# Substitutions in a minibinder against Caloramator FliJ

The target was the flagellar protein FliJ from Caloramator.

Target sequence: MEKFKFKFQNVLNFKIEVEEKKKNEFVKMFKNYLIQEKRLNELIERKDEAQKKKGELKTGIDCINYSRYLSYLENSIDIQRQNLLKAKDSMEKAKEELLKSISDRKVLEKLKEKAKEEFNFYENKKEQSLNDDFALFSYIRNERR

Starting binder sequence: MKRRRSASSSDKSKQDAAFAMFLQKLRKIMNGSDEDDEDRDDAVEKAIQNYIQMLEALIDEDE

Predicted structure:
Amino acid sequence: MEKFKFKFQNVLNFKIEVEEKKKNEFVKMFKNYLIQEKRLNELIERKDEAQKKKGELKTGIDCINYSRYLSYLENSIDIQRQNLLKAKDSMEKAKEELLKSISDRKVLEKLKEKAKEEFNFYENKKEQSLNDDFALFSYIRNERR
Amino acid sequence: MKRRRSASSSDKSKQDAAFAMFLQKLRKIMNGSDEDDEDRDDAVEKAIQNYIQMLEALIDEDE
Repeated sequence: MEKFKFKFQNVLNFKIEVEEKKKNEFVKMFKNYLIQEKRLNELIERKDEAQKKKGELKTGIDCINYSRYLSYLENSIDIQRQNLLKAKDSMEKAKEELLKSISDRKVLEKLKEKAKEEFNFYENKKEQSLNDDFALFSYIRNERR
Repeated sequence: MKRRRSASSSDKSKQDAAFAMFLQKLRKIMNGSDEDDEDRDDAVEKAIQNYIQMLEALIDEDE
């Protein structure tokens, strides 16, 4: 009995390698997105804490320092929102590339499945021919399907 | 035939649902585990693997 050998196995192996690389890039970009989201949330938290202390301002110097700190936080939040958008865009691009690589690999896996089914069909046909007697009938013509 | 258009009708909706479940799971990981970077990294990796499995199922479902 011959073993099944897939004609495009080298291409399939390459697609598997590409898929793994795209998965690793997606993981990397997603982890970066989480970091940027956490940094943004921390800045928003600091702004909220500062605003809660507005009623504790006593001097003109306190009001000036409060105003400068709030402006710093708002500017930092704006910058961090831009960073988060960039990280999201990179993550979504890596996701799309991963989806393409999964689809490419799946196409070749389906082709391999069909080739294996054809191989098994012919192997069964050879065994059936060896078992038939010379009455020859009917190596498959009487089988309905 | 509008392959990209047609896919976006059903496949995009299912992909968006899978991504939303993935994000929801990640929010639970972030809220429940602030203690150890290694445990958080392991949980993130598992969530990503589950997300990839959902994407694979959606691709198999097409044709």

All structures and effects described here came from computation, and none was measured in an experiment.

## The binder's two helices

Round 1 changed F to Y at position 22, in the binder's first helix, and Y to D at position 51, in its second. The starting design could not be placed reliably on the target, so its residues had no assignable contacts. The modelled interface deteriorated. The variant's placement was also uncertain, leaving no structural explanation.

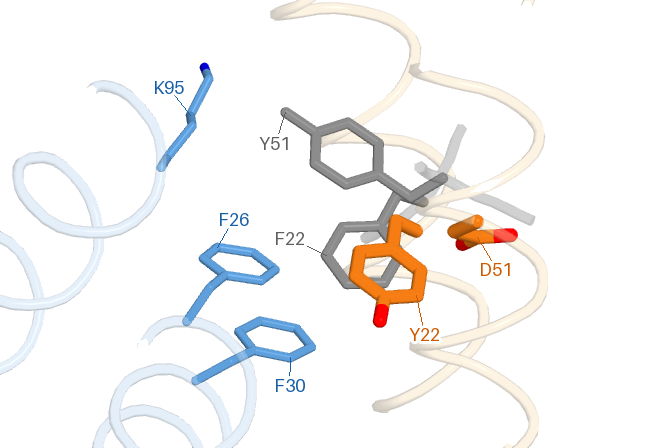
F to Y at position 22 and Y to D at position 51 near target F26, F30 and K95, with old side chains in gray, new ones in orange and target residues in blue. Only one of the repeated predictions is pictured each time, with dashes for its possible hydrogen bonds; some don't hold up in repeat predictions, and the text doesn't count them.

Round 2, again from the starting design, combined F to W at position 22, L to V at position 23 and E to K at position 56. Here too the modelled interface deteriorated. No dependable pose emerged to distinguish the effects of the larger ring, the shorter side chain and the reversed charge.

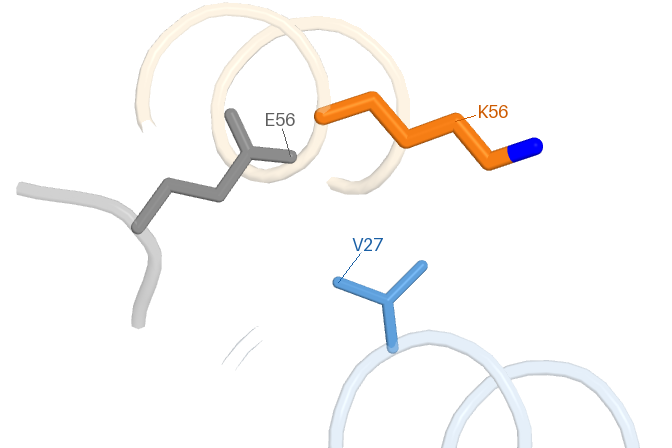
E to K at position 56 with target V27, the old binder superimposed on the new pose.

Round 3 altered only the second helix, with I to M at position 52 and E to R at position 56. The pair made the modelled interface deteriorate, and the binder still had no settled position.

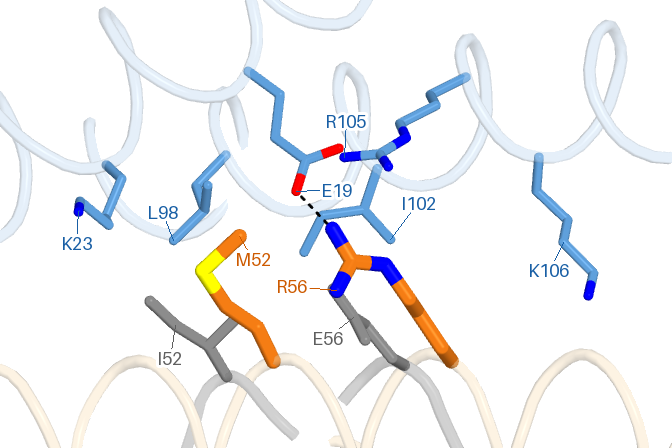
I to M at position 52 and E to R at position 56, near target E19, K23, I102 and R105.

Round 4 paired L to M at position 23 with I to R at position 48. The result was a deterioration of the modelled interface. Trading a hydrophobic side chain for a charged one may have been costly, but there were no trustworthy contacts to check this against.

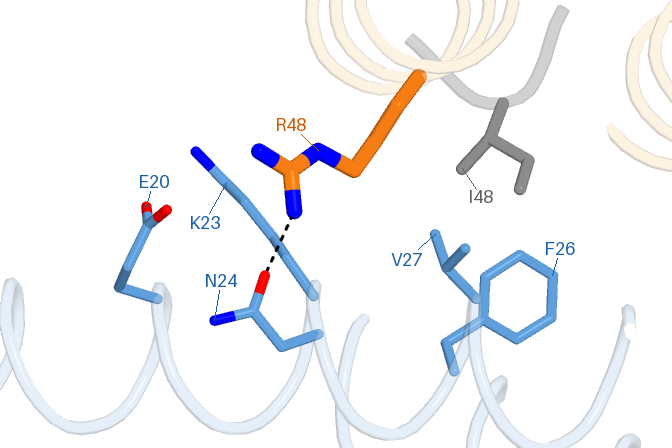
I to R at position 48, with target K23, F26 and V27.

In round 5, I to R at position 48 came with F to M at position 22. The modelled interface again deteriorated, with the docking unresolved. Arginine was the factor shared with round 4, although neither round tested it alone.

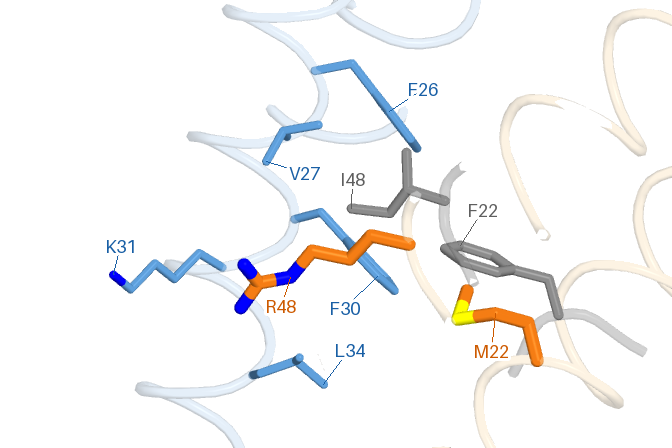
I to R at position 48 and F to M at position 22, near target F26, V27 and F30.

Round 6 introduced F to L at position 22, L to I at position 26 and I to R at position 52. The modelled interface deteriorated, and without a credible pose the cause stayed open. The starting design remained the running best.

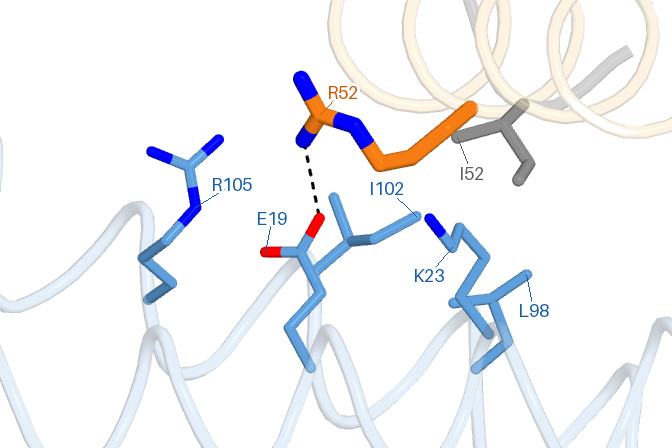
I to R at position 52, with target E19, K23, I102 and R105.

## Around target F30 and Y33

Round 7 made the substitutions L to Y at position 23 and D to N at position 60. On balance the modelled interface was about the same, and neither was kept. This variant did have definable contacts: binder Y23 lay against target Y33 and hydrogen-bonded to target E37, while binder N60 hydrogen-bonded to target K106. These plausible interactions brought no net gain.

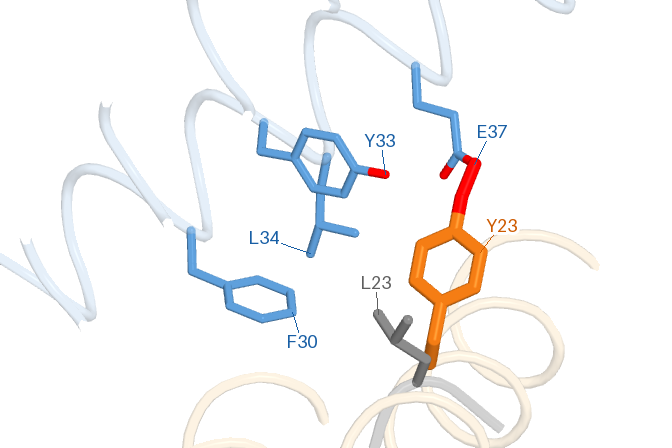
L to Y at position 23, with target F30, Y33, L34 and E37.

Round 8 tried L to V at position 26 and Y to K at position 51. The modelled interface deteriorated. Both substitutions reduced hydrophobic bulk, but the placement was too uncertain to show whether that mattered.

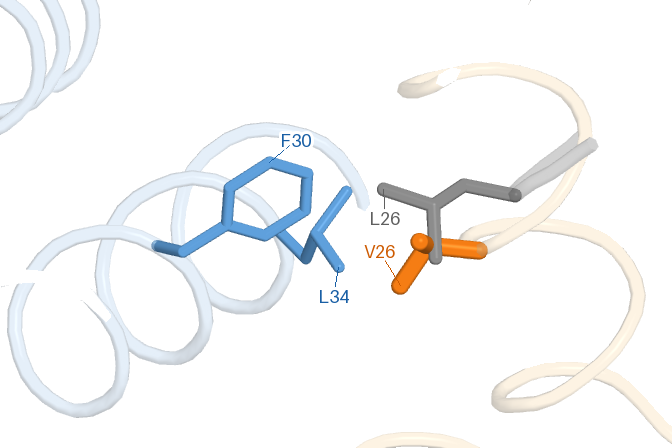
L to V at position 26, beside target F30 and L34.

Round 9 changed Q to I at position 15 and L to M at position 26, both in the first helix. The modelled interface held roughly level, with no reliable pose, and the starting design stayed the running best.

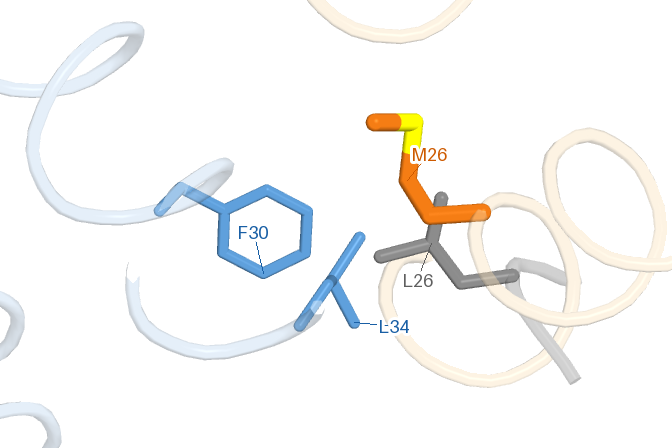
L to M at position 26, beside target F30 and L34.

Round 10 combined L to H at position 23 with D to S at position 60. The modelled interface improved, and this variant became the running best. The binder now had a defined position, in which its H23 rested against target F30 and Y33 and its S60 just grazed target K106.

The compact histidine ring may have fitted the two target aromatics better than leucine or the larger tyrosine of round 7. However, position 60 also differed among these designs, so the gain belonged to the pair.

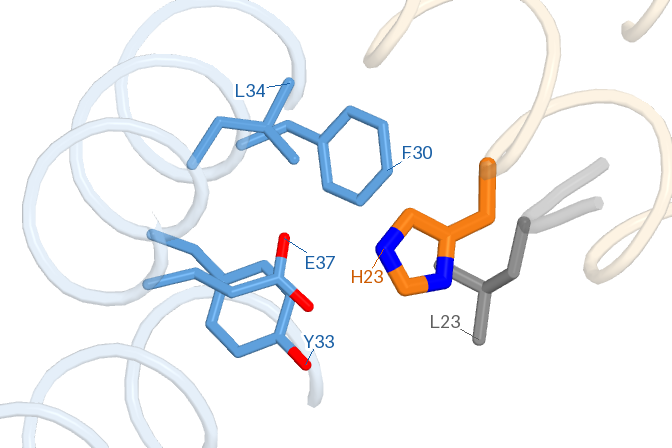
L to H at position 23, with target F30, Y33, L34 and E37.

## The hydrophobic face and its charged borders

Round 11 changed L to V at position 55, E to K at position 56 and S to F at position 60. In the running best, binder L55 packed against target L99 and I102, and binder S60 brushed target K106. Binder E56 formed a salt bridge with target R105 while lying near the like charge of target E19.

The modelled interface deteriorated sharply, and the binder could no longer be placed with confidence. Lysine probably met repulsion from target R105, though the shorter valine or the bulky phenylalanine could also have contributed.

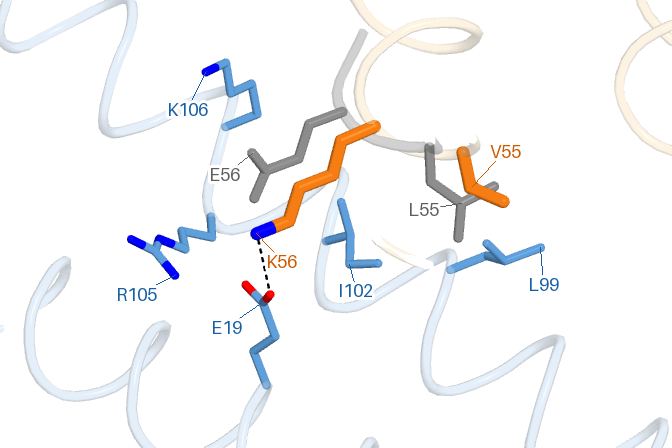
E to K at position 56 and L to V at position 55, near target E19, L99, I102 and R105.

Round 12 tested M to A at position 30, D to K at position 41 and E to D at position 63. Binder M30 had leaned on target K31 and L34, and binder D41 had formed a salt bridge with that same lysine. Binder E63, in the terminal loop, had both packed and paired its charge with target K110.

A deterioration of the modelled interface followed. Binder D63 kept the salt bridge, but A30 and K41 made no lasting contact. The pose shifted, with gains that included a hydrogen bond from binder H23 to target E37 and a salt bridge from binder E45 to target K31. Meanwhile binder F19 and F22 came off target F26, and F19 also left target K95. Removing two partners of target K31 probably let the binder slide at the expense of its aromatic packing.

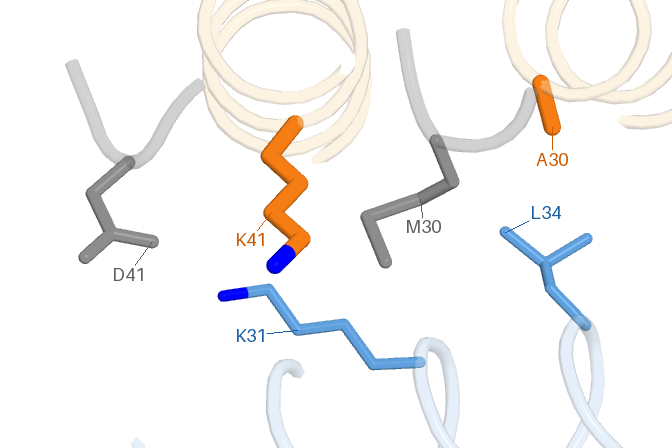
M to A at position 30 and D to K at position 41, with target K31 and L34.

Round 13 brought together F to L at position 22, I to T at position 52 and E to K at position 56. Binder F22 had sat against target F26 and F30, binder I52 against target K23 and I102, and binder E56 had paired with target R105.

The modelled interface deteriorated greatly, and the defined pose was lost. The charge reversal shared with round 11 was a likely contributor, but the missing ring and the more polar threonine could not be excluded.

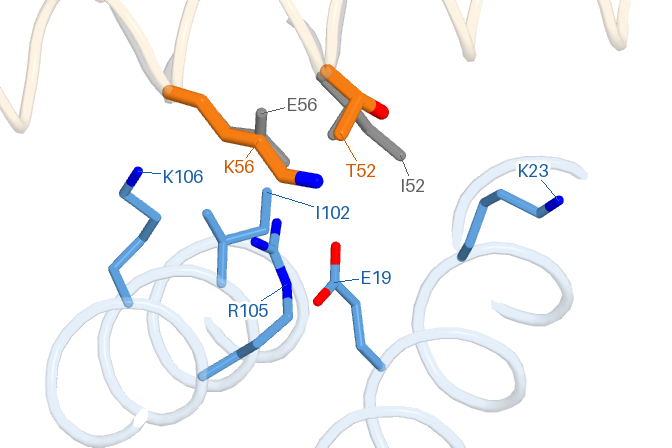
E to K at position 56 and I to T at position 52, overlaid on the earlier design's pose, with target K23, I102 and R105.

Round 14 changed F to D at position 19 and E to Q at position 63. Binder F19 had nestled among target F26, F30, M91 and K95, while binder E63 held its salt bridge to target K110.

The modelled interface deteriorated. Binder D19 scarcely reached target K95, and binder Q63 only skimmed target K106 and K110. As the pose moved, binder I52 and E56 gained packing on target L98 and I102, respectively. However, binder F22 lost target F26, binder M30 lost target K31, and the salt bridge from binder E45 to target K23 broke. A small, charged aspartate was presumably a poor replacement for a ring in this largely nonpolar patch, even with a lysine nearby.

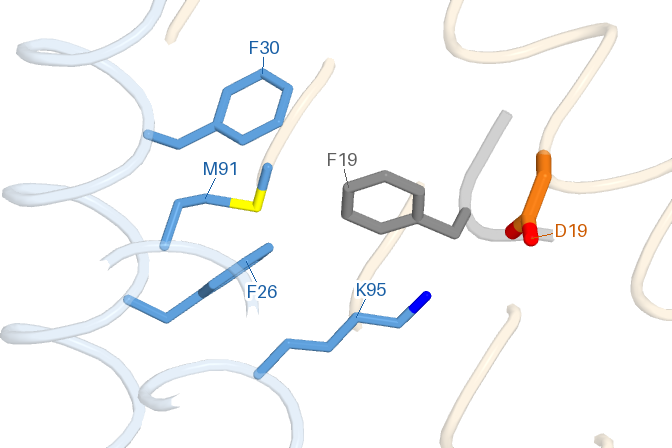
F to D at position 19, among target F26, F30, M91 and K95.

Round 15 paired I to V at position 52 with E to Q at position 63, still on the round 10 design. The isoleucine had touched target K23 and I102, and the glutamate target K110. This combination improved the modelled interface and became the running best.

Binder V52 retained only target K23, and binder Q63 made slight contact with target K110. Nearby, binder E56 gained packing and a salt bridge with target K106, and exchanged its closeness to target E19 for closeness to another acid, target E109. The smaller but still hydrophobic valine may have let the helix settle more favorably, though it was not tested alone. The result also pointed to the aspartate as the likelier problem in round 14.

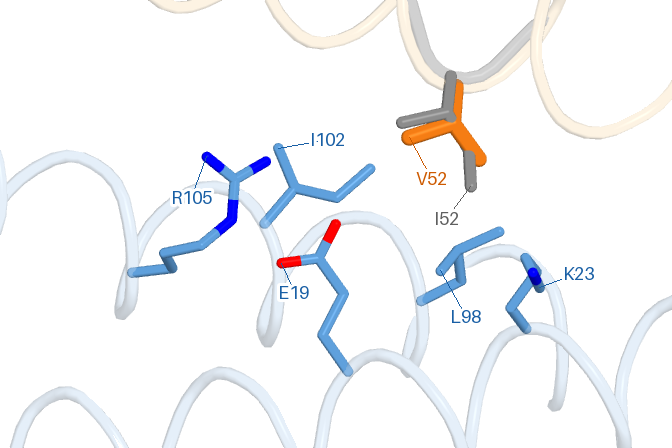
I to V at position 52, with target E19, K23, I102 and R105.

Round 16 made the substitutions R to K at position 4, L to M at position 26 and V to I at position 44. Binder R4, in a loop, had no persistent target contact. Binder L26 had packed against target F30 and L34, and binder V44 against target K31.

The modelled interface improved, and all three passed into the running best. Binder K4 remained free, M26 touched target F30 alone, and binder I44 stayed on target K31. Isoleucine may have covered the lysine's hydrocarbon stem more fully, but the contacts did not clearly explain the gain.

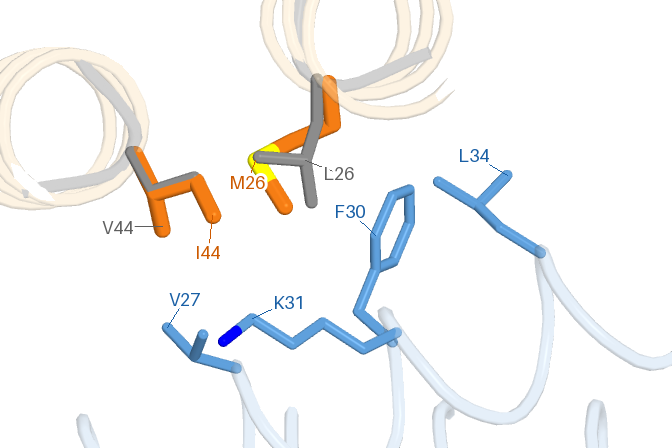
L to M at position 26 and V to I at position 44, near target V27, F30, K31 and L34.

## The second helix and the periphery

Round 17 changed D to E at position 39 and E to Q at position 56. Binder D39 had no stable partner on the target. Binder E56 had formed salt bridges with target R105 and K106, close to target E109.

The deterioration of the modelled interface was large. Binder E39 remained out of contact, while Q56 hydrogen-bonded to target E19 and lay on target I102, without either salt bridge. Binder H23 picked up target Y33, but binder F19 and I48 lost target F26, and binder M30 lost target K31. Since glutamine is about the size of glutamate, and the other substitution was conservative, the missing negative charge was the most likely cause.

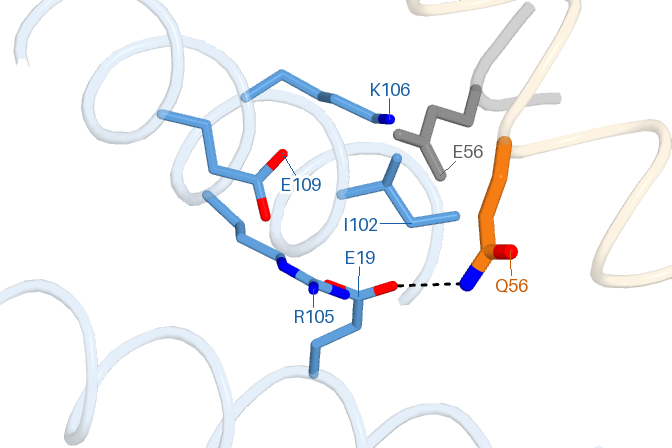
E to Q at position 56, with target E19, I102, R105, K106 and E109.

Round 18 tried R to P at position 3 and N to G at position 31, where neither binder residue had steadily touched the target. The modelled interface was essentially unchanged, and the running best stood. The new residues made no steady contacts either, which probably explained the tolerance.

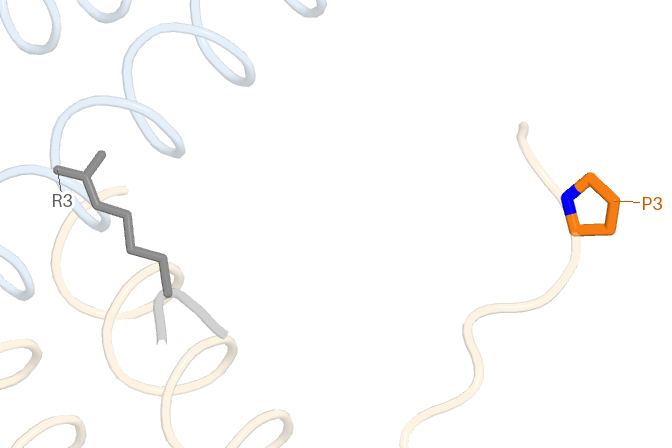
R to P at position 3, the old binder superimposed on the new pose, with no target residue near enough to draw.

Round 19 combined Q to M at position 15 with I to L at position 48. Binder Q15 had lightly brushed target L99, and binder I48 had packed against target K23, F26 and V27. The modelled interface neither clearly improved nor deteriorated, so the pair was not kept. Both new residues reproduced the old contacts, although binder E45 lost its salt bridge to target K23. Leucine appeared to supply much the same hydrophobic surface as isoleucine.

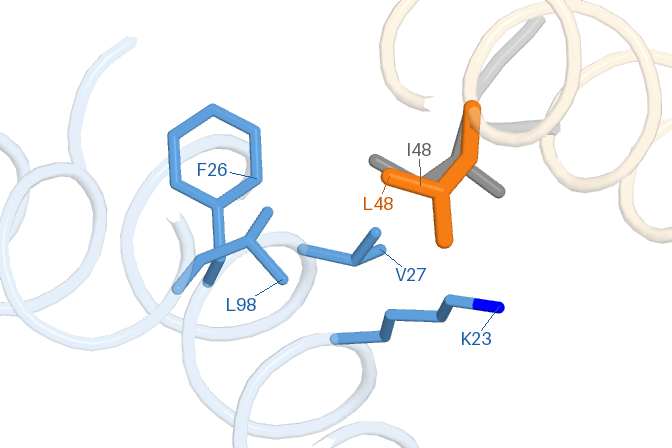
I to L at position 48, with target K23, F26, V27 and L98.

## The whole interface

The best design overall came from round 16, with a confidently predicted interface that was greatly improved over the start. It carried R to K at position 4, L to H at position 23, L to M at position 26, V to I at position 44, I to V at position 52, D to S at position 60 and E to Q at position 63.

Final binder sequence: MKRKRSASSSDKSKQDAAFAMFHQKMRKIMNGSDEDDEDRDDAIEKAIQNYVQMLEALISEDQ

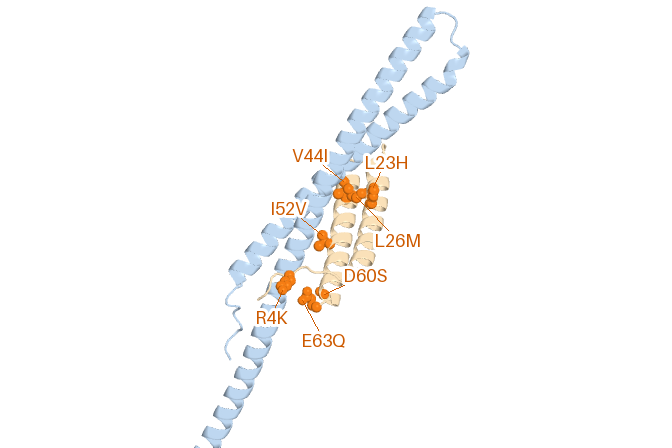
The final complex, with the target in pale blue, the binder in pale orange and the side chains that differ from the start as orange spheres.

The predictions favored a binder that covered target F26 and F30 with rings and other nonpolar side chains. Binder F19 and F22 reached both, H23 and M26 met target F30, and binder I48 and Y51 met target F26. Aliphatic residues extended this face, with binder M30 and I44 on target K31, and binder V52, L55 and I59 around target I102. A small hydrophobic residue appeared to suit position 52, and either isoleucine or leucine served at position 48.

Around that face, the predictions favored complementary charges, most clearly a glutamate at binder position 56 facing target R105 and K106. Binder E45 paired with target K23 and binder R27 with target E37, though neither was varied. At position 63 a neutral glutamine sufficed, hydrogen-bonding to target K110 in the final model.

The predictions disfavored designs that neutralized or reversed the charge at position 56, replaced the phenylalanine at 19 or 22, put charged or polar residues at 48, 51 or 52, or stripped target K31 of its partners. Because every round combined substitutions, these preferences for individual positions remain inferences.